# Redesigning a nanobody against MLP328

The target was MLP-like protein 328 (MLP328) from Arabidopsis thaliana.

Target sequence: MATSGTYVTEVPLKGSAEKHYKRWRSENHLFPDAIGHHIQGVTIHDGEWDSHGAIKIWNYTCDGKPEVFKERREIDDENMAVTFRGLEGHVMEQLKVYDVIFQFIQKSPDDIICKITMIWEKQNDDMPEPSNYMKFVKSLAADMDDHVLKA

Starting nanobody, numbered sequentially along the chain: AVQLQASGGGFVQPGGSLRLSCAASGFTFSDYAMGWFRQAPGKEREFVSAISWSGDSTYYADSVKGRFTISRDNSKNTVYLQMNSLRAEDTATYYCAADEWITYSSPKEYDYWGQGTQVTVSS

All structures and binding outcomes here were predicted by computer, and none was measured in the lab.

1. With E100→D and S106→T in the binder's CDR3 loop, predicted binding weakened slightly. S106 had donated a hydrogen bond to target E129, whereas threonine rested against target A2, W120 and E129 without that bond. Binder position 100 only grazed the target in either form. The lost bond may have mattered, but the replacements were not tested separately, and the starting design stayed.

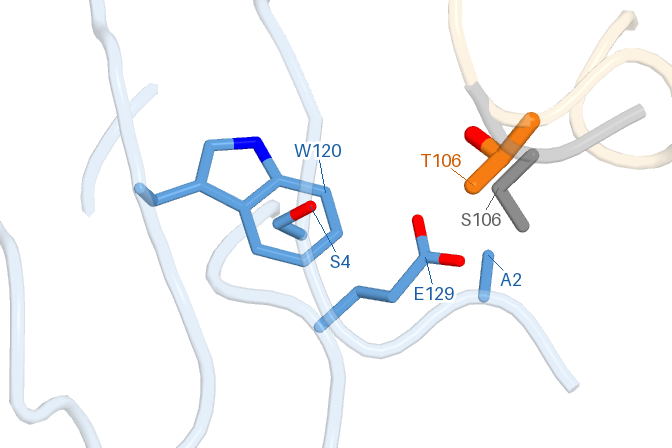
S106→T, with the old side chain in gray, the new one in orange, and target A2, S4, W120 and E129 in blue. The close-ups each come from a single predicted structure, whose polar contacts are dashed; the text counts only contacts that most of the models share.

2. The binder was modified through T103→R, S105→G and S106→T, and its predicted affinity rose sharply. T103 had simply leaned on target Y7. Arginine kept that contact and added hydrogen bonds to target Y7 and S131 and a salt bridge with E129. G105 gave up a hydrogen bond to the backbone of target S4, while T106 sat as in step 1. A long, positive side chain reaching an acidic residue is a plausible source of the gain, though the credit belongs to the trio. All three were carried forward.

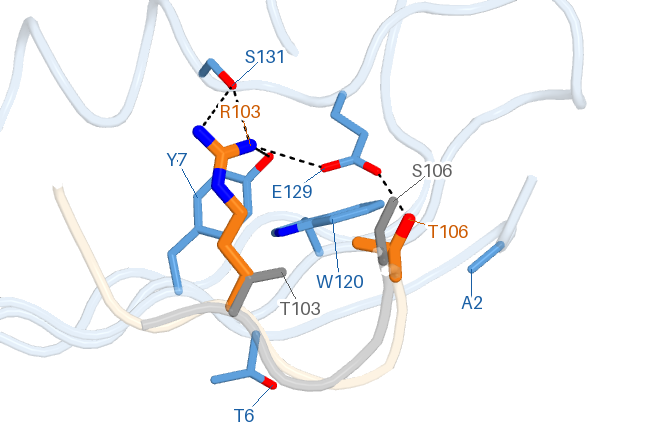
T103→R and S106→T with target Y7, W120, E129 and S131.

3. Within CDR3, R103→T, G105→S and T106→I strongly disfavored predicted binding. Position 103 lost its salt bridge and hydrogen bonds, and S105 only brushed target S4, G5 and T6. Isoleucine, though larger than threonine, made just glancing contacts where T106 had nestled against target A2, W120 and E129. Loosening two points together may explain the size of the drop. The step 2 design stood.

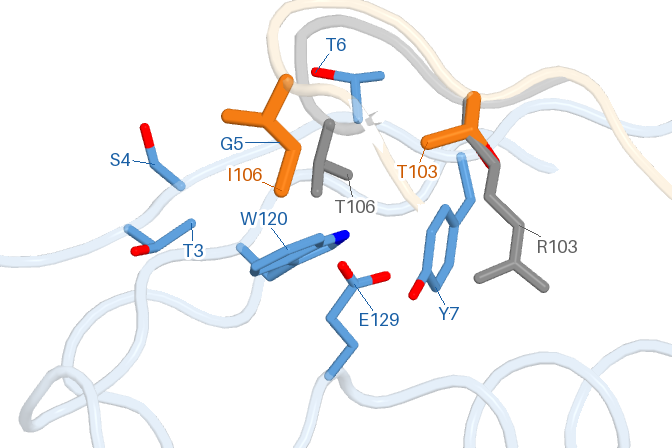
T106→I and R103→T with target S4, Y7, W120 and E129.

4. Binding was modelled for R103→T and G105→N, which together hurt it. Position 103 was again reduced to leaning on target Y7, and N105 hardly reached the neighboring target strand. Binder K108 moved against target E129 but formed no salt bridge to stand in for the arginine's. Neither replacement was kept.

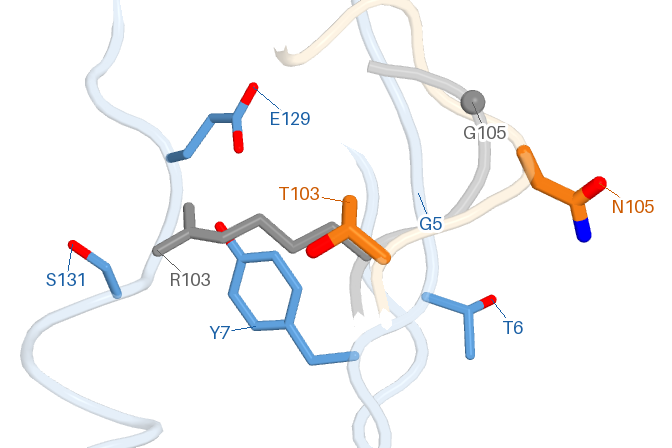
R103→T and G105→N with target G5, T6, Y7, E129 and S131.

5. Swapped into the best design so far, R103→T, Y104→F and G105→S left predicted binding about the same. The arginine's polar contacts vanished once more, and S105 made little contact. Phenylalanine did what tyrosine had done, lying against target T6 while its backbone hydrogen-bonded to that residue's backbone. Removing the tyrosine hydroxyl may have offset the loss of arginine, but the contacts do not show how. The step 2 design remained.

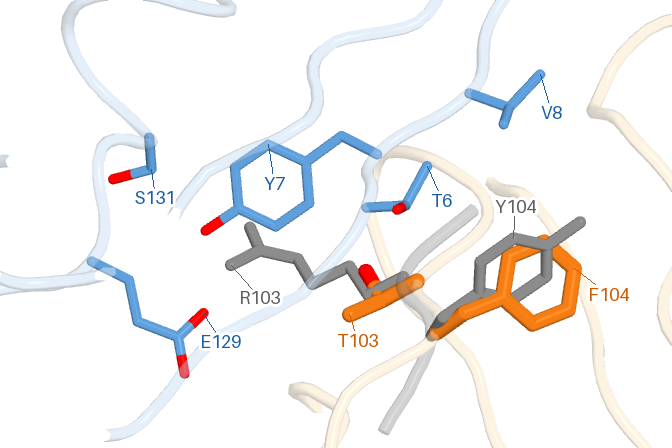
R103→T and Y104→F with target T6, Y7, V8, E129 and S131.

6. With D31→E, S57→T, Y104→L and K108→D in place, the binder was expected to bind better. L104 preserved both the packing and the backbone bond with target T6, so an aromatic ring appeared unnecessary there. In CDR2, T57 kept serine's hydrogen bond to target E10, while E31 in CDR1 and D108 in CDR3 had no lasting contact. Hydrogen bonds from binder Y59 to target K115 and from binder R103 to target S131 disappeared, so the contacts leave the gain unexplained. All four replacements were carried forward.

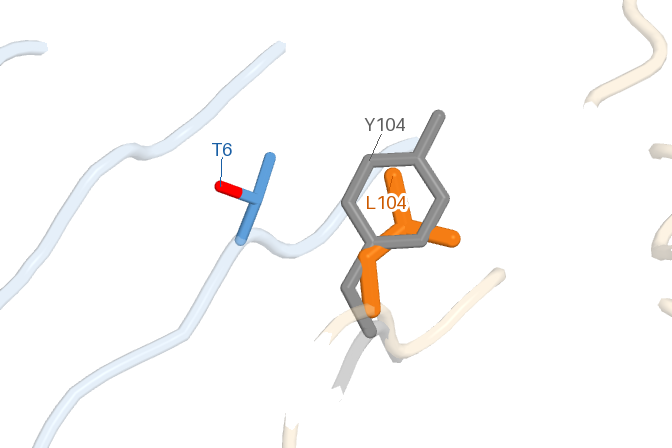
Y104→L beside target T6.

7. With T106→S and E109→Q, predicted binding held steady. Serine stayed against target W120 and traded its other packing for a hydrogen bond to target E129. Glutamine still touched E129 but no longer placed a negative charge beside it. Easing that repulsion might seem useful, yet the pair brought no clear benefit and was set aside.

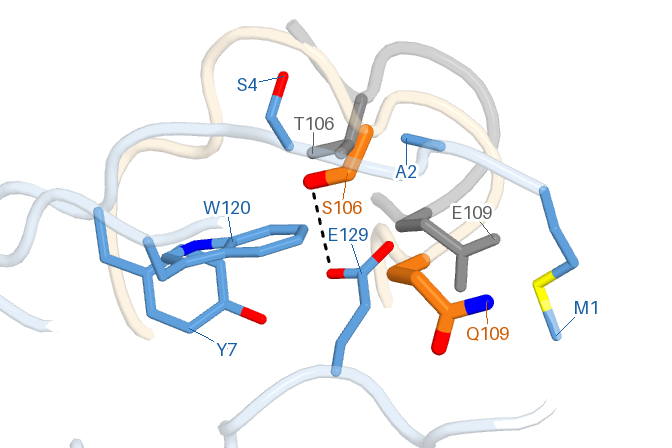
T106→S and E109→Q with target A2, W120 and E129.

8. The binder was altered through D56→W and L104→S, and its predicted affinity fell steeply. In CDR2, D56 had formed a salt bridge with target K107, despite lying near the like-charged target E10. Tryptophan could only rest against the lysine. S104 kept the backbone bond to target T6 but lost leucine's packing. Either loss could have contributed, and the step 6 design stayed.

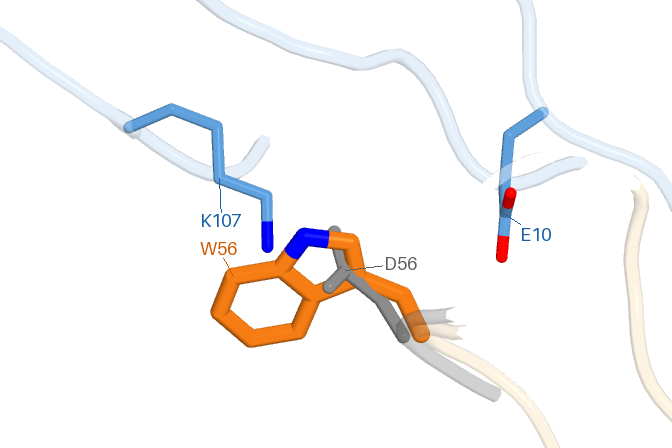
D56→W with target E10 and K107.

9. Within CDR3, P107→L and E109→Q had a roughly neutral influence on predicted binding. Binder position 107 made no stable contact as either proline or leucine. Q109 again removed the like charge near target E129 while staying against it, and again no net advantage followed. Neither replacement was adopted.

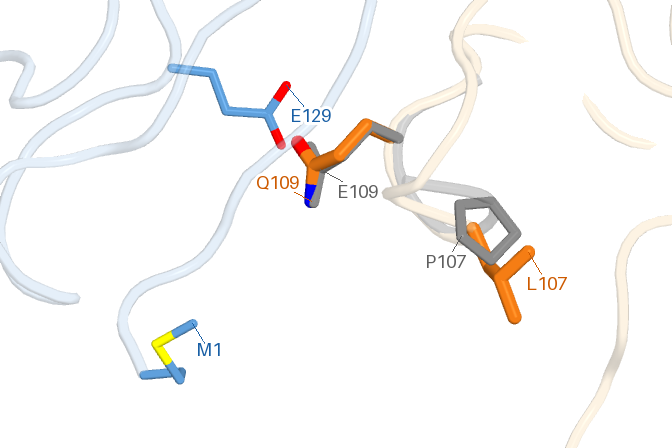
E109→Q and P107→L with target M1 and E129.

10. Binding was computed for G105→N and T106→S, which hurt it slightly. Asparagine settled against target G5, where glycine had only skimmed target A2 and S4. S106 hydrogen-bonded to target E129 but, unlike in step 7, did not pack against W120. A side chain at 105 may have nudged its neighbor out of place. The pair was dropped.

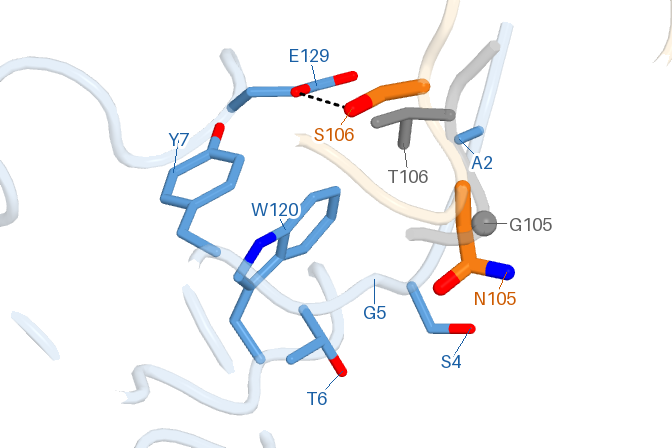
T106→S and G105→N with target A2, S4, G5, W120 and E129.

11. Introduced into the best design so far, E31→D, T106→S and P107→F gave predicted binding a slight boost. S106 lost threonine's contact with target A2 but combined W120 packing with a hydrogen bond to E129. Binder D31 and F107 had no persistent contacts. Serine had behaved the same way in step 7 without a gain, so an indirect effect, perhaps on loop shape, is possible. All three were kept, returning positions 31 and 106 to their starting residues.

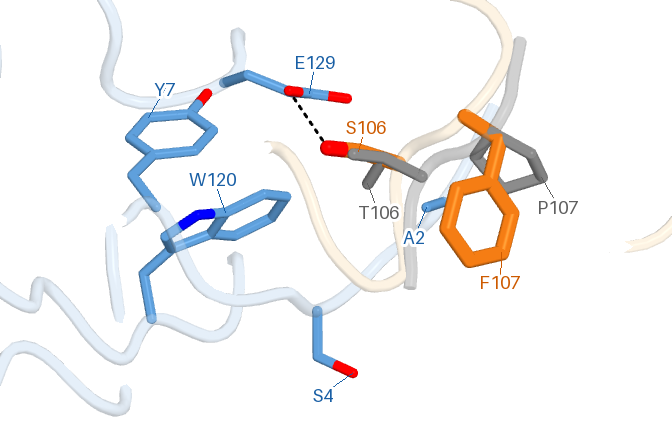
T106→S and P107→F with target A2, W120 and E129.

12. With L104→N alone in place, the binder was expected to bind far worse. The backbone hydrogen bond to target T6 survived, but the side-chain packing did not, and new contacts elsewhere failed to compensate. Asparagine is close to leucine in size but polar, which suggests that this position needs a nonpolar surface to lay against the threonine. Leucine stayed.

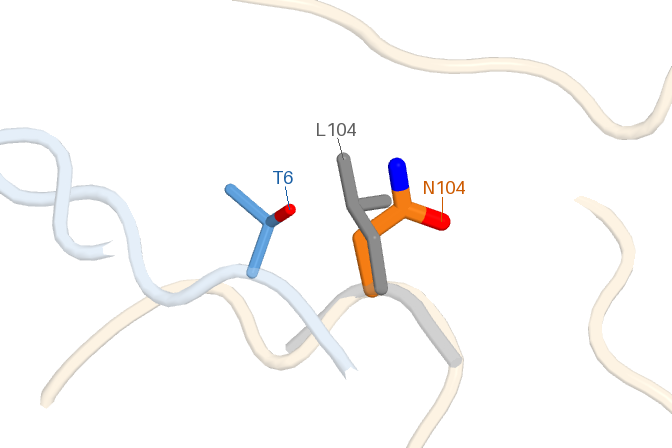
L104→N beside target T6.

13. With W53→R and L104→H, predicted binding weakened. In CDR2, W53 had spread across target E10, P12 and I113 and hydrogen-bonded to the backbone of E10. Arginine kept only the packing against E10, forming no salt bridge despite its opposite charge. Histidine, like serine and asparagine before it, held the backbone bond to target T6 without the packing. Lost nonpolar contact at either site could account for the decline, and both replacements were discarded.

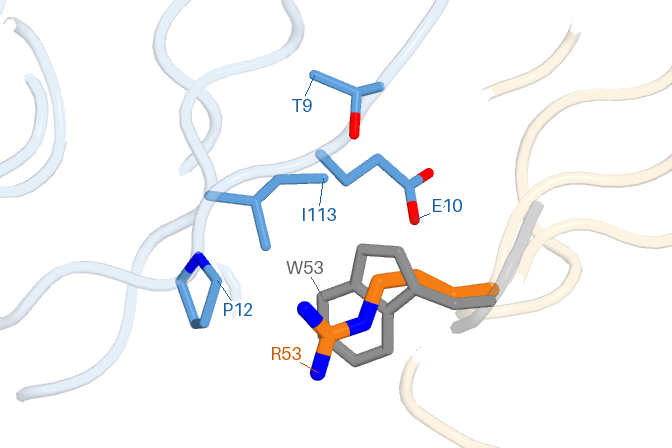
W53→R with target T9, E10, P12 and I113.

14. The binder was changed through S30→D and E109→Q, and its predicted affinity stayed about level. Position 30 in CDR1 had no steady hold on the target before or after. Q109 drew back from target E129, but binder D108 now sat near that residue, so one like-charge pairing gave way to another. Neither replacement was retained.

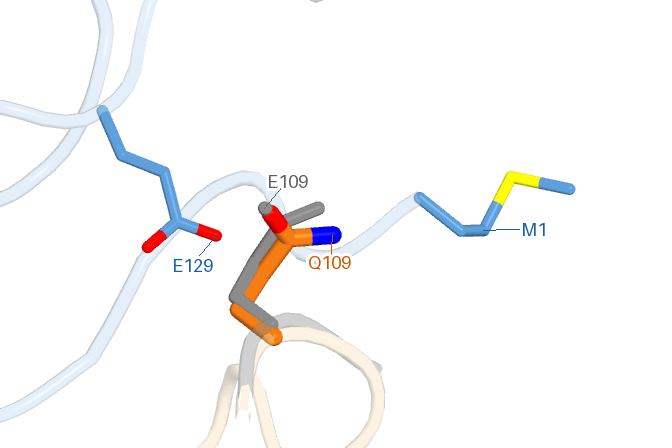
E109→Q with target M1 and E129.

The best design overall came from step 11. It differed from the start by S57→T, T103→R, Y104→L, S105→G, P107→F and K108→D, and was predicted to bind far better, with a confidently modelled interface.

Final sequence: AVQLQASGGGFVQPGGSLRLSCAASGFTFSDYAMGWFRQAPGKEREFVSAISWSGDTTYYADSVKGRFTISRDNSKNTVYLQMNSLRAEDTATYYCAADEWIRLGSFDEYDYWGQGTQVTVSS

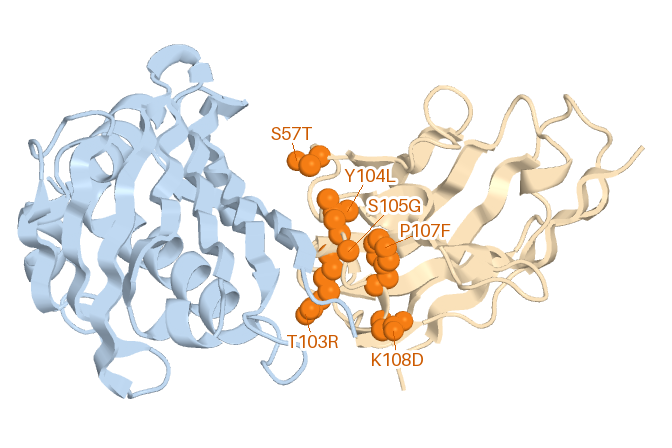
The final complex, with the target in pale blue, the binder in pale orange and the side chains that differ from the start as orange spheres.

Taken together, the predictions favored a CDR3 that pairs backbone to backbone with a target strand, binder I102 with V8 and L104 with T6. The clearest preference was for a side chain at 104 that also packs against T6, as leucine, phenylalanine and tyrosine did. Binder W101, never varied, lay across target Y7 and the helix bearing S131, M134 and K138. Arginine at 103, reaching target Y7 and E129, was favored alongside glycine at 105, although one design with F104 did about as well without either. Position 106 suited a small serine or threonine beside target W120 and E129. In CDR2, the favored design surrounded target E10 with the hydroxyls of S52, S54 and T57, laid W53 over target P12 and I113, and paired D56 with target K107.

The predictions argued most directly against asparagine at 104. Serine or histidine there, arginine at 53, tryptophan at 56, asparagine at 105 and isoleucine at 106 also look worth avoiding, though each was tried only alongside other replacements. Removing the negative charge at binder position 109 brought no predicted gain in any combination tried.